The target is the heterocyst frequency control protein PatD from Cyanophyceae, possibly just one domain of it: MSIDAFRQSYAALHQQLEQFQAIAVQDDPQWMRTSFARIQQDFQQIVQQFDAIDLPHPIPACQTEISKQLRLLGMDVMYLQAARLSTTADNRRSQLLDRVEMLKGFCETVLSAISAEPT

The starting binder is a nanobody of 125 residues: QVQLVESGGGLVQTGGSLRLSCAASGRISRSQTIGWFRQAPGKEREFVSSIMLAGGITFYANSVKGRFTISRDNAKNTVYLQMNSLKAEDTAVYYCAATGRFGFPYNDPKSFLYWGQGTQVTVSS

Modelled complex:
């Protein structure tokens, strides 16, 4: 339970979000569901494994927001898969991609907050 | 699409306090960040403080931590900067700004698309 392990976990999560973004552009629903499930699992593991660490602001607030946005991303994946019209699918994909950018931004904020700590 | 109007600037003695207000109108998204920047004569615009509307997450420049507090009201259309223990070095025009649809990075003026006209804060010895 070290700060290096915590940083490594968030860097991996950020990379998984980038990979999910590429999958979403390719419009492969099975890969999207598989990739999303891994992201959700990995985030849950971060929260569980580092629950005992006293994390400085803004990290706990970012984690609360990441949790909310991952729930909404799961709904975005479902709604994109259900879209029948190309205009609806385009709008839903745009919303999904916007949410991925927000999630990446929160991960970057966490990583920046860790790096600002002097050693 | 977003209009920002600052108020609350003025002249104050060293050690004094001021509260700046930024009234936002138009469409404000919870994905945005609203912040304060300042510019002293002959200097570049610098980050002071910001608040991400999603989650209410606050950020401060090191030079103002502990002295300034950013907040928003329950209506979420007005952002405040409470400035305490003011120093001569705080003298500047203070600008309220908002990011585009996403509030990242939260401290880089290039990320902020909407700007108010500024309010002068002068701290005299």

The site is a largely helical face of PatD. In the nanobody's CDR2, Met52 rests on target Phe106, Ile57 on target Ala61, Cys62 and Phe106, and Phe59 on target Pro58 and Thr109, while the Thr58 backbone hydrogen-bonds to target His57. From CDR3, Arg101 forms a salt bridge with target Asp98, and Phe104 lies over target Gly105.

Numbering is sequential along each chain rather than by an antibody scheme, and all swaps are in the binder. Every structure and binding effect described here is predicted by computation, not measured in a laboratory.

## Trial 1

F102L/F104Y changes two CDR3 rings: Phe102, which grazes target Asp98, and Phe104, which covers target Gly105. The variant is a poorer predicted binder, and the start remains the running best. No reliable pose emerges, so neither swap can be singled out.

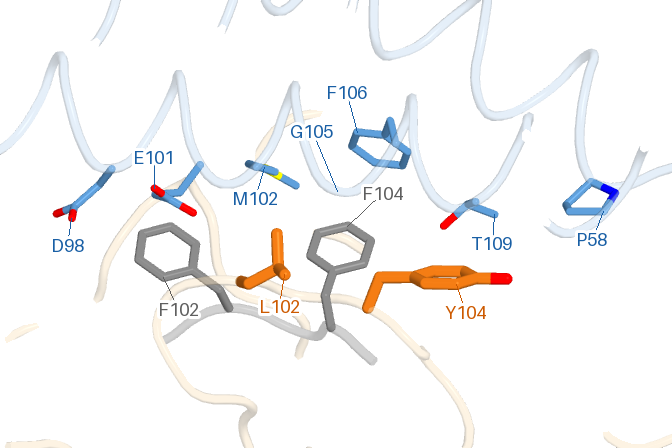
F102L/F104Y near target Asp98, Gly105 and Phe106, with old side chains gray, new ones orange and target residues blue. Here and below, any dashes link polar atoms that lie close in one sampled model; the text counts only contacts that most of the models share.

## Trial 2

F102M/G103I/F104Y alters the same two rings and the glycine between them, which has no stable target contact. The modelled interface improves greatly, making this the running best.

Ile103 settles on target Gly105 and Phe106, and Tyr104 extends from target Gly105 to Glu108, Thr109 and Ser112. Met102 finds no lasting partner. A helical glycine leaves room for a bulky neighbour, so the added packing plausibly explains the gain, despite binder Arg30 now lying near the like-charged target Arg99. Trial 1 also had Tyr104, so that swap does not guarantee a gain.

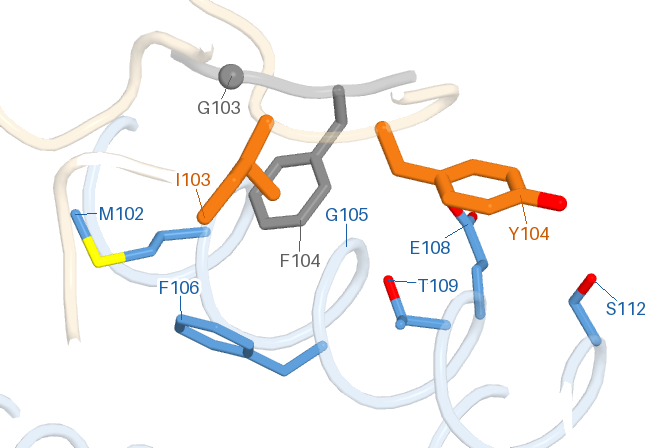
G103I/F104Y beside target Gly105, Phe106, Glu108, Thr109 and Ser112.

## Trial 3

F59M/M102L/L113A replaces the ring on target Pro58 and Thr109, plus two CDR3 residues without steady contacts. It is expected to reduce affinity sharply and is dropped. The variant cannot be placed with confidence. Losing the ring's packing might matter, but so might either CDR3 change.

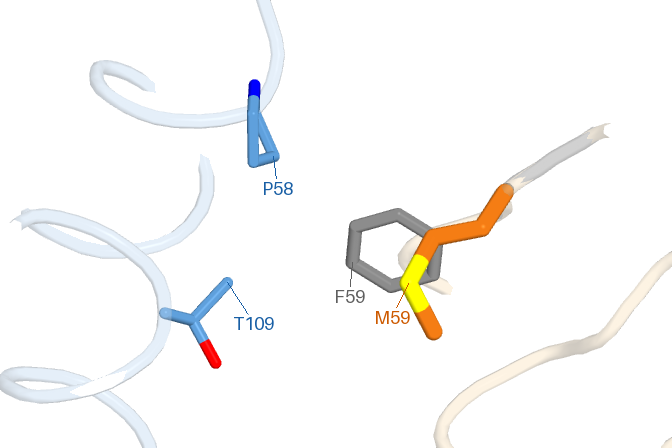
F59M next to target Pro58 and Thr109.

## Trial 4

F59M/N107Y again exchanges the ring on target Pro58 and Thr109, now together with CDR3 Asn107, which has no regular partner. This is a better predicted binder and becomes the running best.

Tyr107 hydrogen-bonds to the target backbone at Ser115 and Ala116 and lies against Ala116, Glu117 and Pro118. Met59 keeps target Pro58. The pose also shifts: binder Ser31 meets target Glu101 and Met102, and binder Met102 meets target Glu108, while the Arg101 salt bridge and Ile103's packing disappear. Tyrosine offers a broad ring with a polar tip, which probably suits the exposed backbone of the target's tail, though the two swaps are not separated.

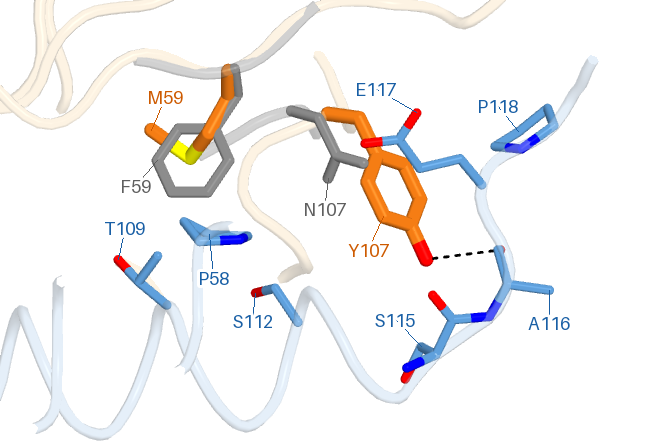
F59M by target Pro58 and Thr109, and N107Y by target Ser115 to Pro118.

## Trial 5

A54L/Y107W enlarges CDR2 Ala54, which touches target Met102 and Phe106, and Tyr107, which holds the tail. The modelled interface deteriorates, so both are discarded.

Leu54 adds a contact with target Gln69. Trp107 still covers the tail but bonds to the backbone of target Ser112 instead of Ser115 and Ala116. The original bonds may matter more than extra surface, or leucine may crowd its spot.

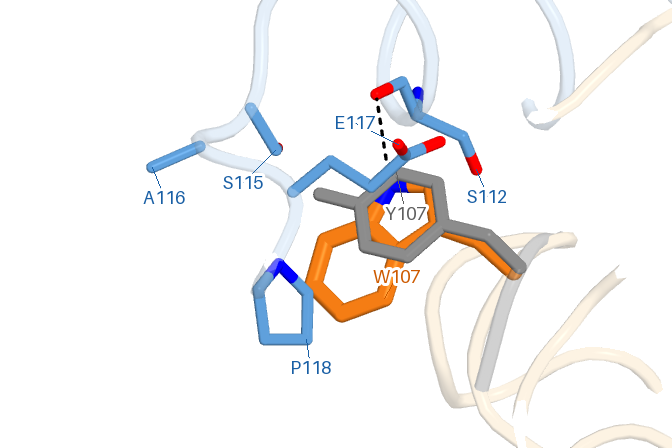
Y107W with target Ser112 and Ser115 to Pro118.

## Trial 6

G55A/I57F/Y107A involves Gly55, just brushing target Glu65; Ile57, seated on target Ala61, Cys62 and Phe106; and the tail-binding Tyr107. The result is a much poorer predicted binder, with no dependable pose. Alanine cannot supply tyrosine's ring or hydroxyl, and phenylalanine may be too large for the isoleucine's seat.

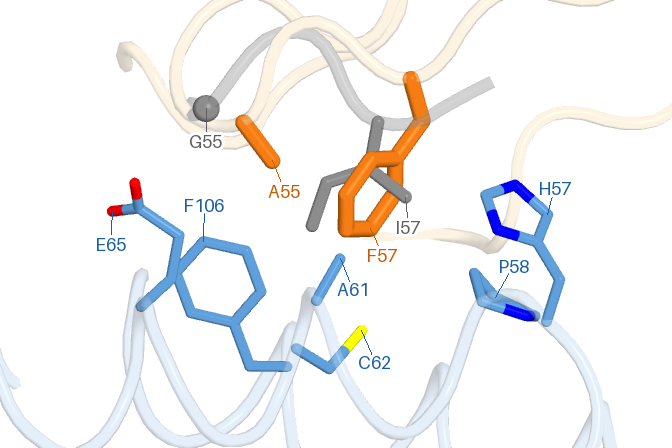
G55A/I57F near target Ala61, Cys62, Glu65 and Phe106.

## Trial 7

S31T/M102F/Y107D changes CDR1 Ser31, against target Glu101 and Met102, along with binder Met102 on target Glu108 and Tyr107 on the tail. A large reduction in affinity is expected, and the pose becomes uncertain. One possible cause is that aspartate gives up the ring and brings negative charge toward target Glu117.

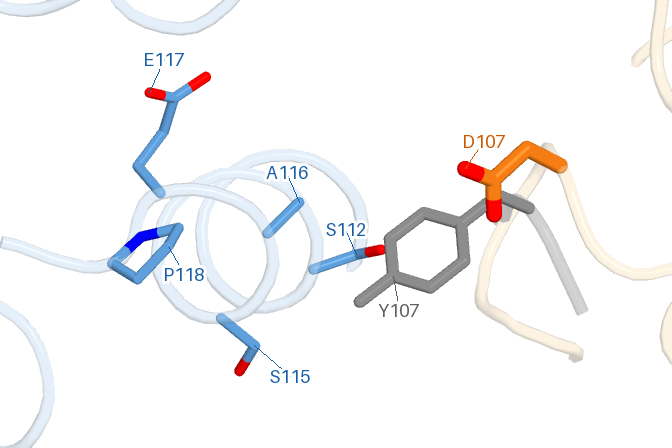
Y107D beside target Ser115, Ala116, Glu117 and Pro118.

## Trial 8

R101P/M102F alters CDR3 Arg101, now without a steady partner, and its neighbour Met102, which rests on target Glu108. The modelled interface deteriorates badly, leaving no convincing pose. Proline restricts the backbone and could distort the loop. Phe102 may also fit this version of CDR3 poorly, although the starting design had it.

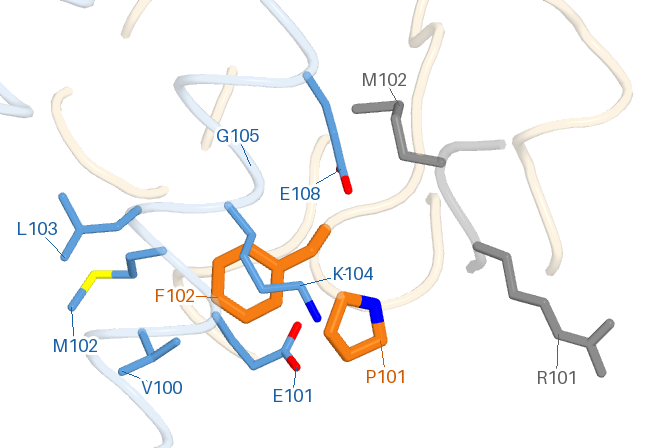
R101P/M102F near target Glu101, Gly105 and Glu108.

## Trial 9

S31N/R101S/P105N swaps Ser31 on target Glu101 and Met102, the unpaired Arg101, and Pro105 on target Ser112. These swaps are expected to reduce affinity, and the trial 4 design stays ahead.

Asn31 keeps the serine's contacts and adds a hydrogen bond to the backbone of target Asp98, while Ser101 only skims target Glu101. Asn105 bonds to target Ser112, and Tyr107 now touches it too, but binder Tyr106 loses its backbone bond to that serine. Proline may have been holding the loop in shape for that bond.

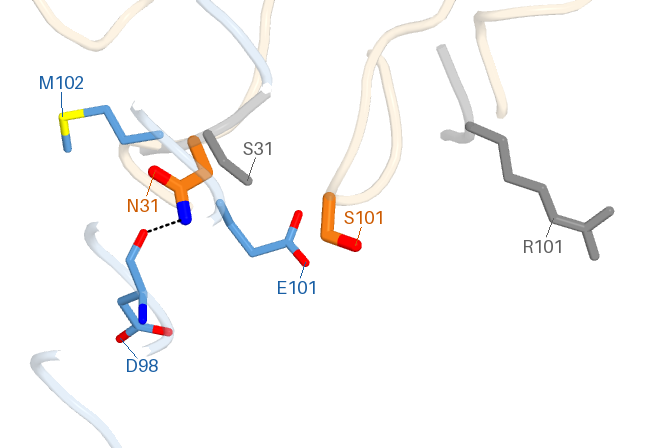
S31N/R101S facing target Asp98, Glu101 and Met102.

## Trial 10

G55E/T58S/Y104K replaces Gly55 beside target Glu65, Thr58 with its backbone bond to target His57, and Tyr104, now only in glancing contact with target Ser112. Predicted binding is far poorer, and no pose is trustworthy. Glu55 could be repelled by target Glu65. Serine retains the backbone groups that Thr58 uses, so the contacts give less reason to suspect it.

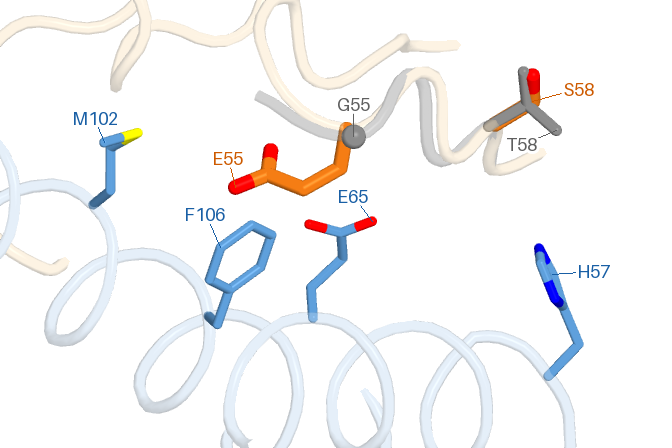
G55E/T58S near target His57 and Glu65.

## Trial 11

R30K/Y106E/Y107R changes Arg30, which leans on target Met102, and two adjacent tyrosines. Tyr106 covers target Thr109, Ser112 and Ala113 and bonds through its backbone to Ser112, while Tyr107 holds the tail. The modelled interface deteriorates severely, without a well-defined pose. Flexible, charged side chains are probably poor substitutes for two rings lying on mostly uncharged residues.

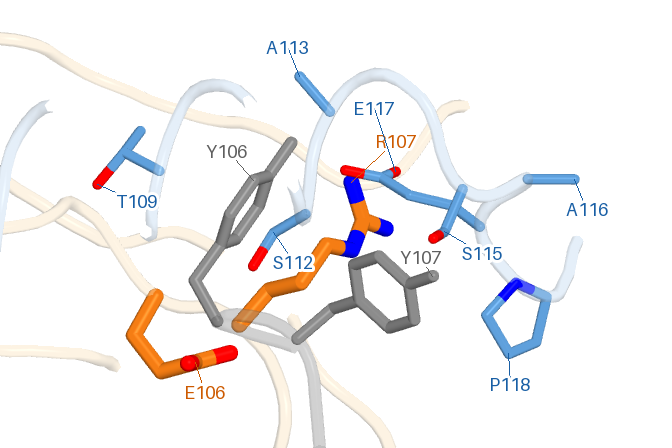
Y106E/Y107R along target Thr109, Ser112, Ala113 and Ser115 to Pro118.

## Trial 12

I57L/Y107F makes two conservative swaps, at Ile57 on target Ala61, Cys62 and Phe106, and at Tyr107 on the tail. It is a far poorer predicted binder and cannot be positioned reliably.

Phenylalanine lacks only the hydroxyl, which points to the hydrogen bonds with the tail and agrees with every other replacement of Tyr107. However, leucine branches differently from isoleucine, and that change in shape could also be responsible.

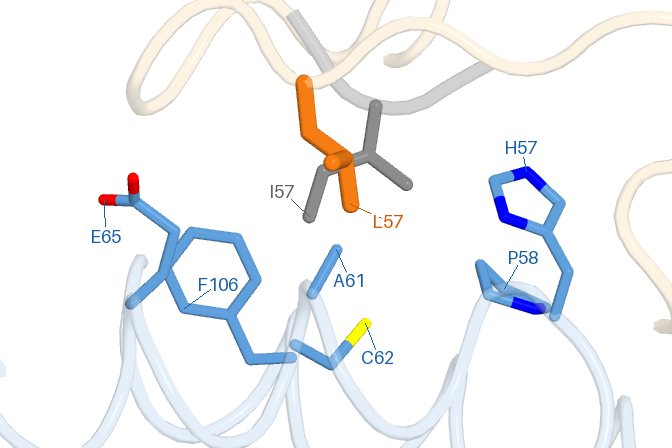
I57L against target Ala61, Cys62 and Phe106.

## Trial 13

R30N/G55N/Y106S exchanges Arg30 on target Met102, Gly55 near target Glu65, and Tyr106 on target Thr109, Ser112 and Ala113. Affinity is expected to fall steeply, and no clear pose remains. Serine is too small to replace the ring's packing. All three replacements of Gly55 have now fared badly, perhaps because the loop needs glycine's flexibility, but none came alone.

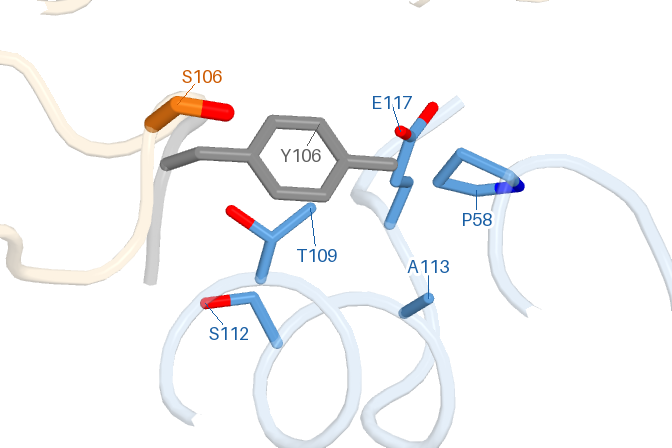
Y106S near target Thr109, Ser112 and Ala113.

## Trial 14

M52Y/G100R/M102L changes CDR2 Met52, on target Phe106 and Thr109; CDR3 Gly100, which has no stable contact; and binder Met102, on target Glu108. The combination is expected to enhance affinity and takes over as the running best.

Tyr52 lies on target Gly105 and Phe106 and hydrogen-bonds to the backbone of target Met102. Leu102 keeps the packing on target Glu108 and adds a backbone hydrogen bond to it. Arg100 only grazes that glutamate, but binder Arg101 now forms a salt bridge with it, and Ile57 gains target Pro58. The gain probably draws on both the new ring and the bonds around Glu108. Leu102 also appeared in the unsuccessful trials 1 and 3, so its value may depend on context.

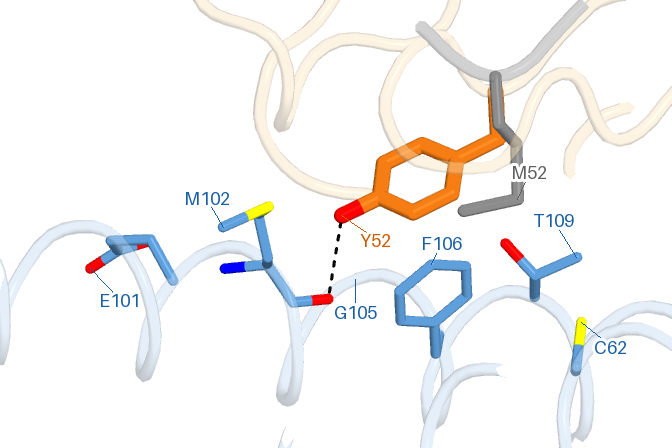
M52Y beside target Met102, Gly105 and Phe106.

## Trial 15

Q32A/L113A trims one residue in CDR1 and one in CDR3, neither in steady contact with the target. The modelled interface deteriorates markedly, and the swaps are not kept.

The alanines make no lasting contact either, but binder Arg30 and Ser31 lose target Met102, and Ala54 loses target Phe106. The original side chains may support the binding loops from within the nanobody.

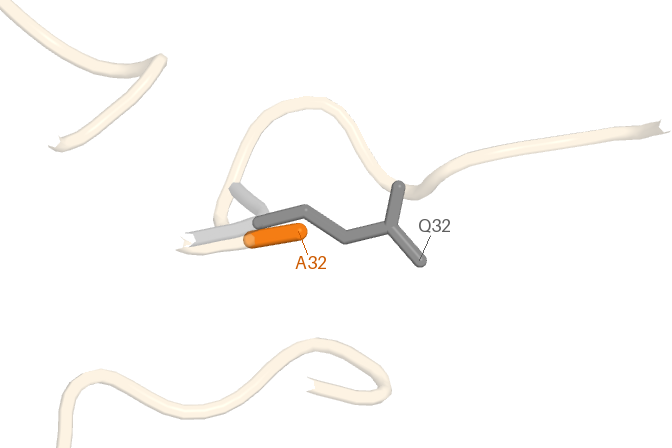
Close-up of Q32A, with no target residue near enough to draw.

## Trial 16

T99S/P109E/K110S alters three CDR3 residues that have no persistent target contacts. The variant is a much poorer predicted binder, lacking a credible pose. The contacts do not explain this, though losing Pro109 could loosen the loop.

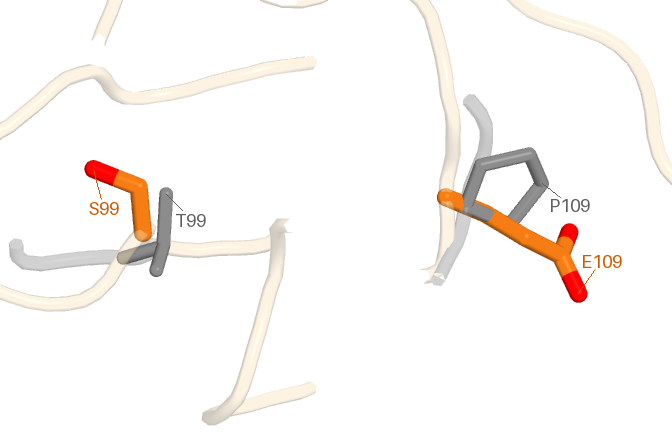
Close-up of T99S/P109E, with no target residue in drawing range.

## Trial 17

M59F/L102F restores two starting residues, replacing Met59, now on target Pro58 and Thr109, and Leu102, which packs against and bonds to target Glu108. The reversion is expected to reduce affinity substantially, and the pose is unresolved. Phe102 also featured in trials 7 and 8, suggesting that a ring here suited the starting pose better than the shifted one. Phe59 may contribute too.

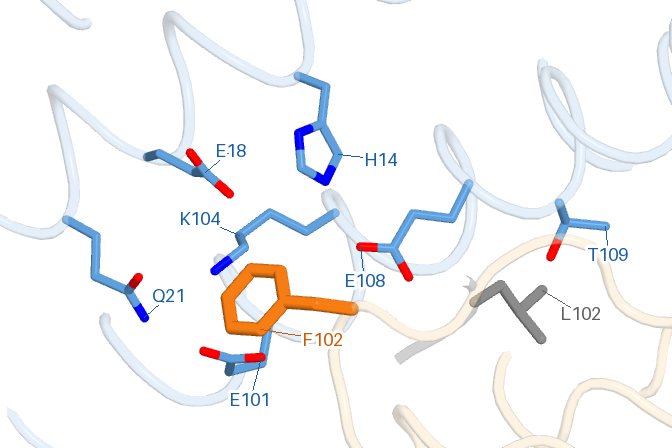
L102F near target Glu101, Lys104 and Glu108.

## Trial 18

P105N/P109E/K110S replaces Pro105, resting on target Ser112, along with Pro109 and Lys110, which have no regular target partners. The modelled interface deteriorates heavily, with no reliable pose, and the running best is unchanged. Removing two prolines may leave CDR3 too flexible. P109E/K110S is shared with trial 16, which casts suspicion on that pair without separating its members.

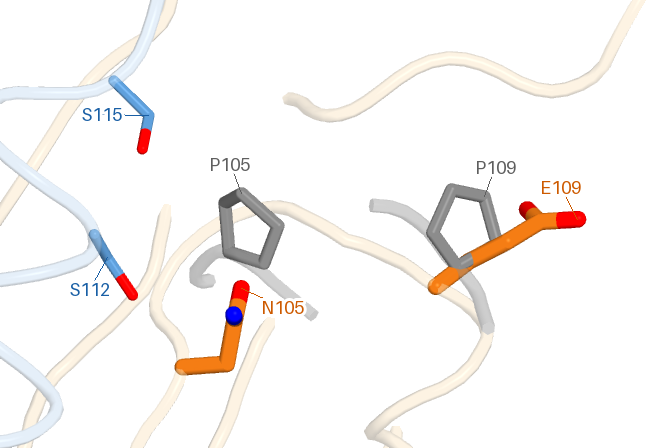
P105N/P109E with target Ser112 and Ser115.

## The final design

The overall best comes from trial 14 and carries M52Y/F59M/G100R/F102L/G103I/F104Y/N107Y relative to the start. It is a far better predicted binder, with a confidently modelled interface. Its sequence is: QVQLVESGGGLVQTGGSLRLSCAASGRISRSQTIGWFRQAPGKEREFVSSIYLAGGITMYANSVKGRFTISRDNAKNTVYLQMNSLKAEDTAVYYCAATRRLIYPYYDPKSFLYWGQGTQVTVSS

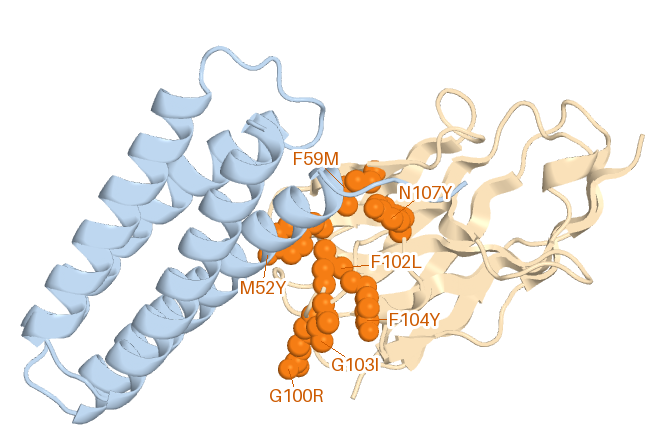
The final complex, with the target pale blue, the binder pale orange and the side chains that differ from the start as orange spheres.

## What PatD wants from a binder

The predictions favor hydrophobic cover around target Phe106 and Pro58, supplied by binder Tyr52, a small Ala54, a branched Ile57 and a flexible Met59. Tyr52 also bonds to the target backbone, Thr58 holds target His57 through its own backbone, and binder Arg30 and Ser31 rest on target Met102.

In CDR3, they favor a positive Arg101 and an aliphatic Leu102 at target Glu108, then Pro105 and an aromatic Tyr106 at target Ser112. Position 107 appears to need tyrosine's combination of ring and hydroxyl for the target's tail. Ile103 and Tyr104 arrived with the largest gain but are not among the main contacts in the final pose.

The predictions disfavor replacing Tyr106 or Tyr107, putting a ring back at 102, altering Gly55 or Ile57, and removing the CDR3 prolines. They also caution against trimming Gln32 and Leu113, which seem to matter without touching the target. Because every trial combined swaps, these preferences are inferences from patterns, with no position tested alone.